Designing a nanobody against a Cohnella protein

How does a binder grip a surface that mixes charged and greasy side chains? Charges need partners or water, while nonpolar groups favor burial. This site on the enhanced intracellular survival protein domain-containing protein from Cohnella has both, with acidic and basic residues alongside tryptophan, methionine and alanines. All structures and binding changes here come from computer prediction, not laboratory measurement.

Target sequence: MSRIVDVERFIEPYSFAASEREDVLAIRVEDERADWNDGWFRLTIPANGRSALVERTEMAAPGIPSAACDIQTWTAMLAGGRRPAAFASVGRLKAEEEALAIMERRIPRGPTYLADFF

Starting nanobody: EVQLVESGGGLVQPGGSLTLSCAASGFTFSDYAMAWYRQAPGKKRELVAGIIRDGKGSYMDSVKGRFTISRDNAKNSVYLQMNSLRAEDTAVYYCATDLSSKGKRPLDFFYDLWGQGTLVTVSS

Numbering runs sequentially along each chain, and residues belong to the binder unless marked as the target's. Each candidate is built on the best design so far, initially the starting nanobody.

Ser58 in CDR2 grazes target Pro62, and Arg105 in CDR3 rests against the like-charged target Arg28. Would arginine in place of Ser58, with leucine in place of Arg105, be worth keeping?

Result: No, predicted binding declines sharply. The candidate has no reliable pose, so contacts cannot explain why.

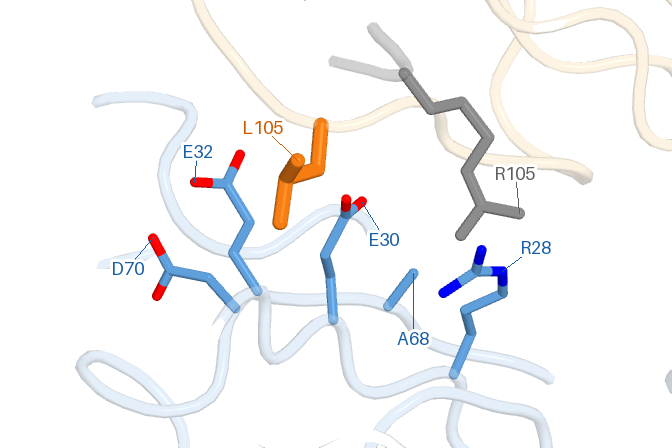
Leucine in place of Arg105 near target Arg28 and Glu30, with the old side chain gray, the new one orange and target residues blue. The close-ups each come from a single predicted structure, whose polar contacts are dashed; the description keeps to bonds found in a majority of the models.

Ile52 in CDR2 lies against target Glu58 and Met59, while Lys104 in CDR3 has a backbone hydrogen bond with target Glu30. Gain, loss or no change from aspartate in place of both?

Result: A predicted loss, with no dependable pose. Both new acids may be repelled by the target's glutamates.

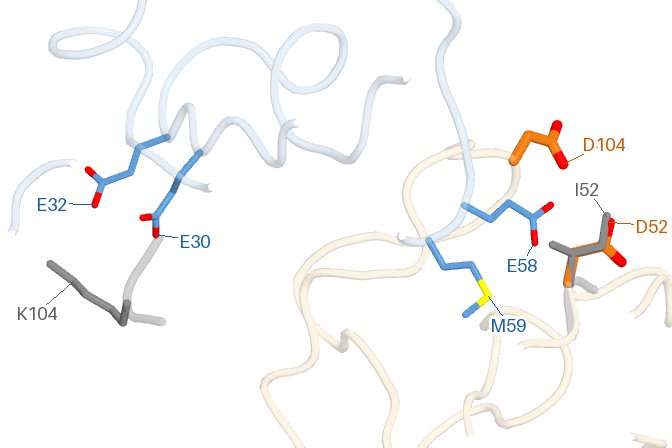
Aspartate in place of Ile52 and Lys104, with target Glu30, Glu58 and Met59.

Phe110 in CDR3 nestles among target Trp40, Ser66, Ala67, Ala68, Lys94 and Glu96. How does proline in place of Phe110, with histidine in place of Arg105 beside target Arg28, stack up against the best design so far?

Result: Behind it in predicted binding. The pose is uncertain, but proline probably cannot fill the ring's space.

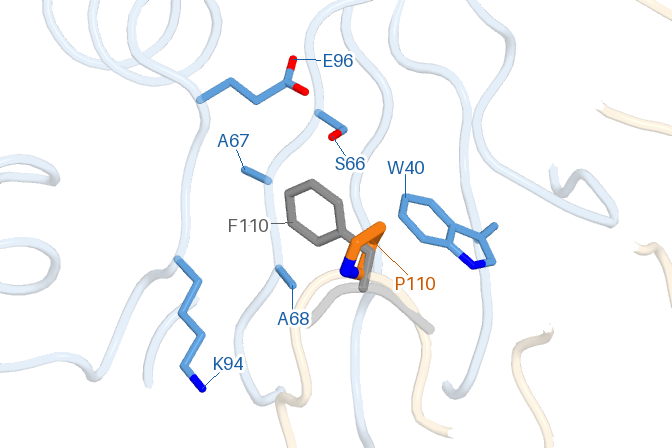
Proline in place of Phe110, with target Trp40, Ala68 and Lys94.

Asp98 in CDR3 forms a salt bridge with target Arg28 and a hydrogen bond to target Trp40. Tyr59 in CDR2 brushes target Pro62. In what direction, if any, would serine in place of Asp98 and arginine in place of Tyr59 move binding?

Result: Steeply downward in the prediction, without a settled pose. Losing the charge that pairs with target Arg28 may contribute.

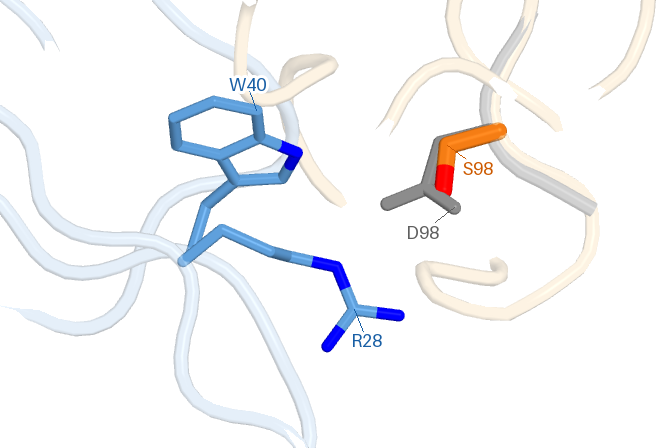
Serine in place of Asp98, with target Arg28 and Trp40.

Leu107 in CDR3 just reaches target Lys94, part of the patch that Phe110 covers. Would glutamine in place of Leu107 and tryptophan in place of Phe110 be worth adopting?

Result: Yes, predicted binding improves, and both carry forward. Gln107 has no steady contact, and the ring at 110 gains target Ala95 but leaves target Trp40. Framework Lys44 gains a salt bridge with target Glu97, while Lys104 loses its backbone bond. Neither swap can be credited alone.

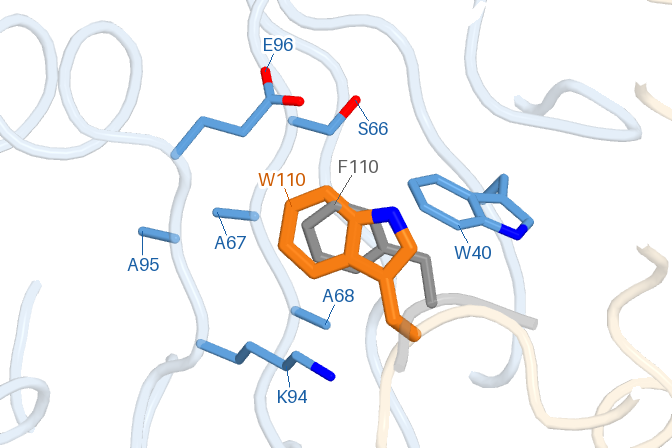
Tryptophan in place of Phe110, with target Trp40, Lys94 and Ala95.

Arg53 in CDR2 holds target Glu58 through packing, a salt bridge and a backbone hydrogen bond. Gain, loss or no change from tryptophan in place of Arg53, with asparagine in place of Tyr59 near target Pro62?

Result: A large predicted loss. No trustworthy pose emerges, but tryptophan cannot form the salt bridge, a likely cost.

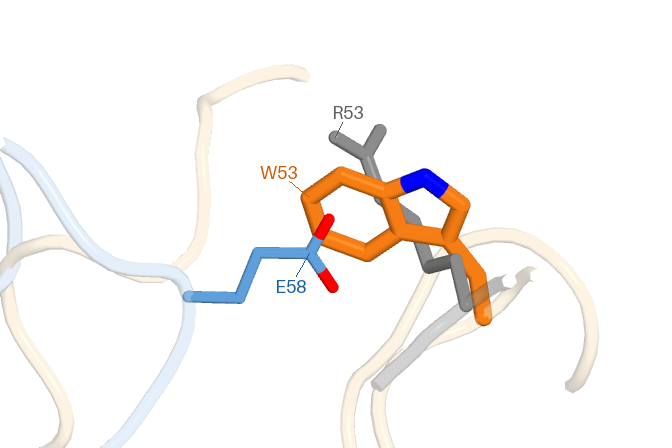
Tryptophan in place of Arg53, with target Glu58.

Ser100 in CDR3 hydrogen-bonds to target Arg28, and Trp110 covers target Ser66 to Ala68 and Lys94 to Glu96. How does glycine in place of Ser100, with phenylalanine in place of Trp110, compare with the best design so far?

Result: Ahead of it in modelled binding, so both are kept. Phe110 regains target Trp40, while Gly100 only skims target Arg28. Lys44 loses its bridge, and Arg105 again nears target Arg28. Glycine may let the loop settle better, though the contacts do not establish that.

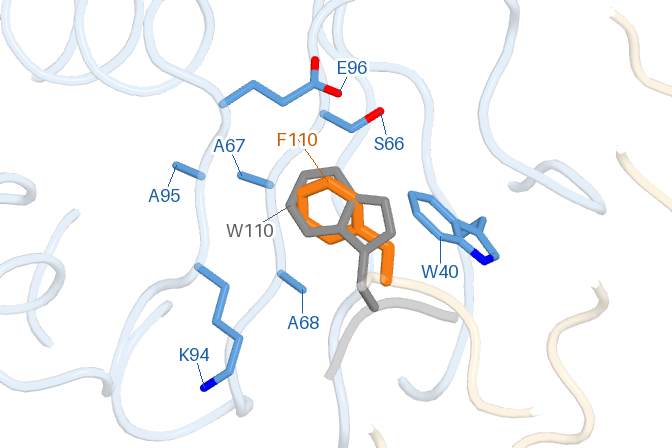
Phenylalanine in place of Trp110, with target Trp40, Ala68 and Lys94.

Arg105 now forms a salt bridge with target Glu30, and Phe110 sits against target Trp40 and its neighbors. Which way, if any, would tryptophan in place of Arg105 and histidine in place of Phe110 move binding?

Result: Far downward, as computed, with the pose unresolved. Removing the bridge or making the ring more polar could each hurt.

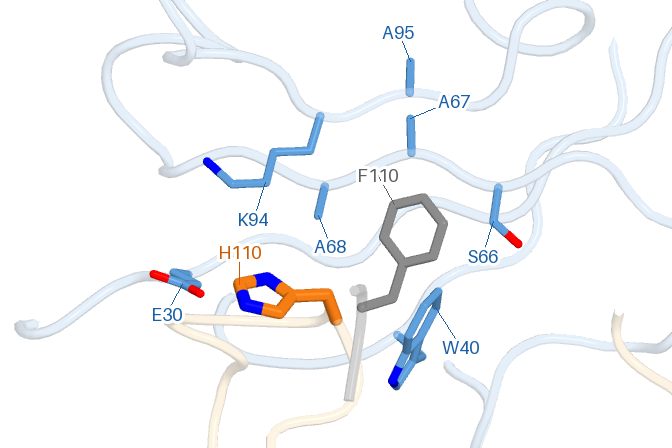
Histidine in place of Phe110, with target Trp40, Ala67 and Ala68.

Ile52 covers target Glu58 and Met59, and Phe110 the patch around target Trp40. Would serine in place of Ile52 and glutamine in place of Phe110 be worth keeping?

Result: No, expected binding falls greatly, and no clear pose forms. Polar side chains probably serve these two packing sites poorly.

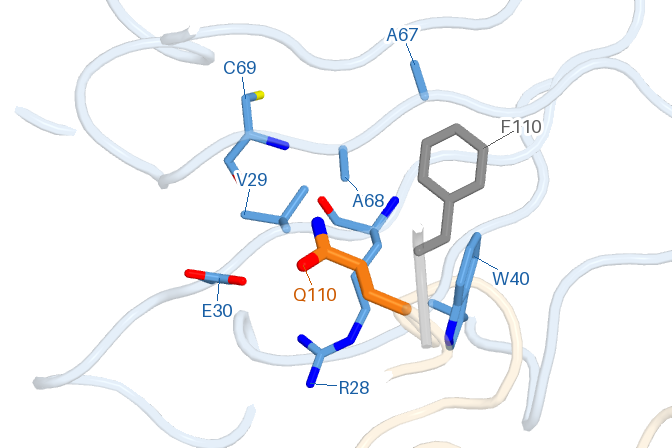
Glutamine in place of Phe110, with target Arg28, Trp40 and Ala68.

Tyr111 in CDR3 leans on target Trp40 and hydrogen-bonds to the backbone of target Ala60. Gain, loss or no change from valine in place of Tyr111, with lysine in place of Ile52 beside target Glu58 and Met59?

Result: A heavy predicted loss, without a reliable pose. Any attraction between lysine and target Glu58 apparently cannot offset poorer packing.

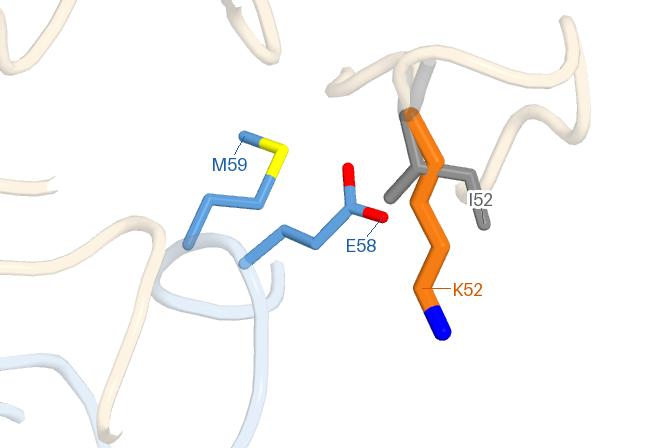
Lysine in place of Ile52, with target Glu58 and Met59.

Gln107 scarcely meets target Lys94, while Ile52 still lies on target Glu58 and Met59. How does phenylalanine in place of Gln107, with aspartate in place of Ile52, stack up?

Result: Behind the best design so far in predicted binding. Phe107 contacts target Glu30, Ala68 and Cys69, but Asp52 sits near the negative target Glu58, and Arg105 loses its bridge. These costs seem to outweigh the added packing.

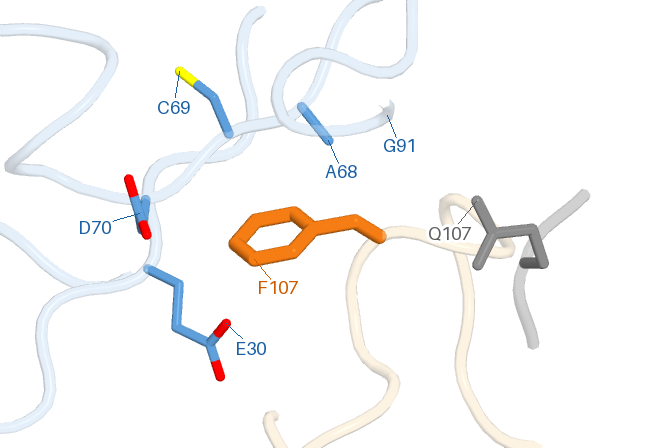
Phenylalanine in place of Gln107, with target Glu30, Ala68 and Cys69.

Ile51 in CDR2 lightly touches target Met59, and Phe110 occupies its patch by target Trp40. In what direction, if any, would valine in place of Ile51 and tryptophan in place of Phe110 move binding?

Result: Predicted binding stays about put, and neither swap is kept. Val51 remains peripheral, and Trp110 keeps the ring's contacts except target Ala95, suggesting that either large aromatic fits.

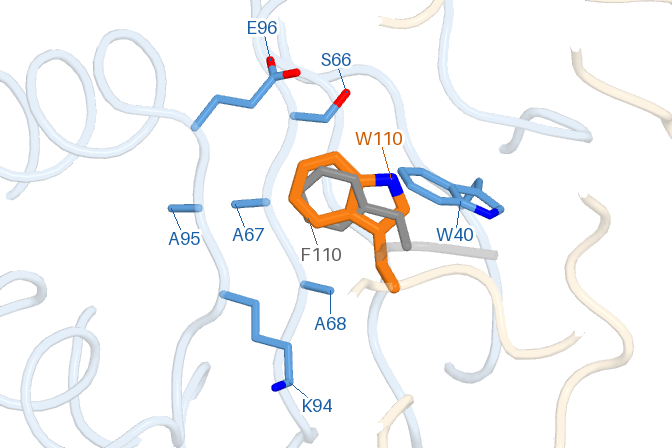
Tryptophan in place of Phe110, with target Trp40, Ala68 and Glu96.

Arg53 pairs with target Glu58, while Phe110 adjoins target Trp40. Would histidine in place of Arg53 and glutamine in place of Phe110 be worth adopting?

Result: No, computed binding drops steeply. The pose is undetermined, but a salt bridge and aromatic packing are probably both forfeited.

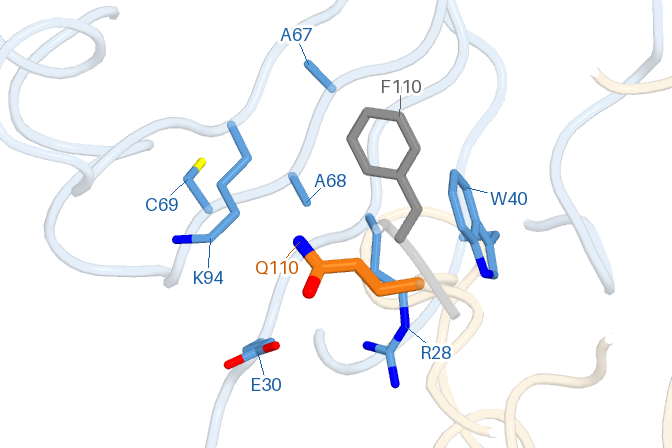
Glutamine in place of Phe110, with target Trp40, Ala68 and Lys94.

Met34 in CDR1 grazes target Met59, as Gln107 does target Lys94. Gain, loss or no change from leucine in place of both?

Result: A predicted gain, and both carry forward. Leu34 only brushes target Met59, and Leu107 target Ala68 and Lys94. Lys44 regains its bridge, while Lys102 in CDR3 bridges to target Asp35 and rests on target Asp38. Arg105 loses both its bridge and its closeness to target Arg28, and Tyr111 loses its hydrogen bond. The benefit may therefore be indirect, through a shifted loop.

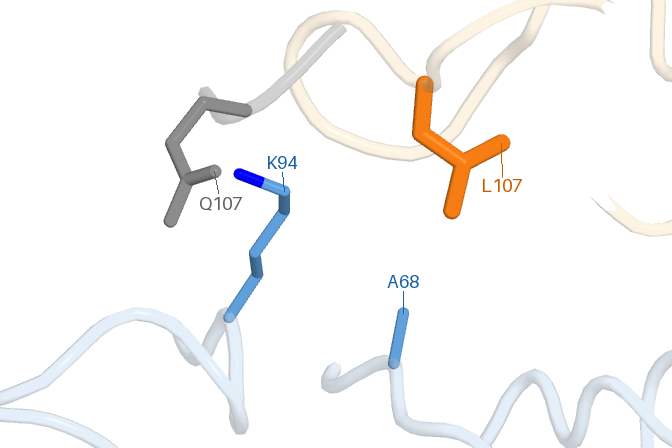
Leucine in place of Gln107, with target Ala68 and Lys94.

Asp98 engages target Arg28 and Trp40, while Gly100 skims target Arg28 and Asp38. How does tyrosine in place of Asp98, with serine in place of Gly100, compare with the best design so far?

Result: Far behind it in predicted binding, with no credible pose. Earlier designs accommodate Ser100, so suspicion falls mainly on replacing the acid.

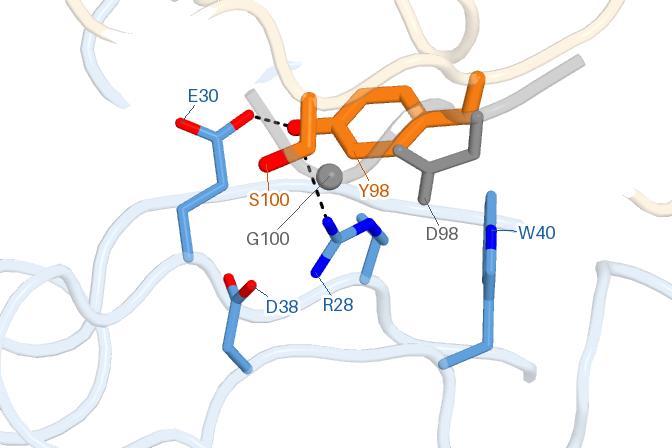
Tyrosine in place of Asp98 and serine in place of Gly100, with target Arg28, Asp38 and Trp40.

Leu34 and Tyr59 make glancing contact with target Met59 and Pro62, respectively. Which way, if any, would glutamate in place of Leu34 and proline in place of Tyr59 move binding?

Result: Sharply downward in the prediction, with no firm pose. Such light contacts explain little, but an inward-facing charge or a backbone-constraining proline may disturb the nanobody's fold.

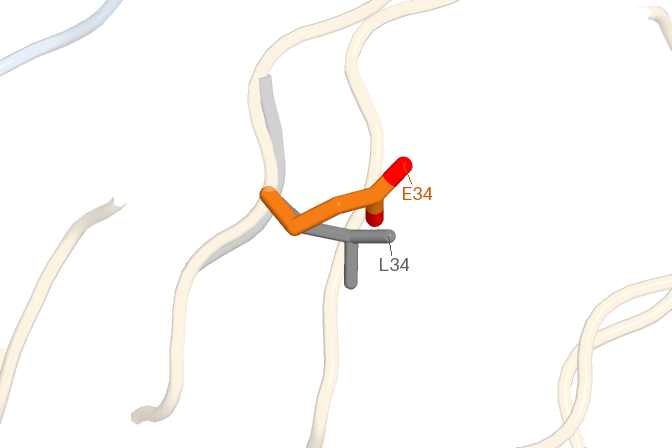
Glutamate in place of Leu34, with no target residue close enough to draw.

The best design overall is the candidate with leucine at both 34 and 107. It differs from the start only by leucine in place of Met34 and glycine in place of Ser100. It is predicted to bind far better than the start, with moderate confidence in its modelled interface.

Final sequence: EVQLVESGGGLVQPGGSLTLSCAASGFTFSDYALAWYRQAPGKKRELVAGIIRDGKGSYMDSVKGRFTISRDNAKNSVYLQMNSLRAEDTAVYYCATDLGSKGKRPLDFFYDLWGQGTLVTVSS

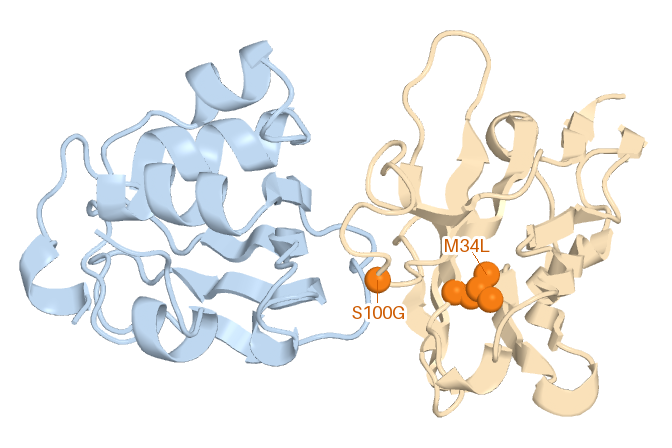
The whole final complex, target pale blue and binder pale orange, with side chains that differ from the start as orange spheres.

What, then, does this target want? The predictions favor matched charges: Asp98 against target Arg28 and Arg53 against target Glu58, with Lys44 and Lys102 reaching target Glu97 and Asp35. For packing, they favor phenylalanine or tryptophan at 110 and a nonpolar side chain like Ile52 over target Met59, supported by Ala33 and by framework Leu47 along target Ala60 to Pro62.

Because the swaps come in pairs, single positions are judged by inference. Still, the predictions disfavor candidates with polar or charged residues at 52, with proline, histidine or glutamine at 110, or without Arg53, Tyr59 or Asp98.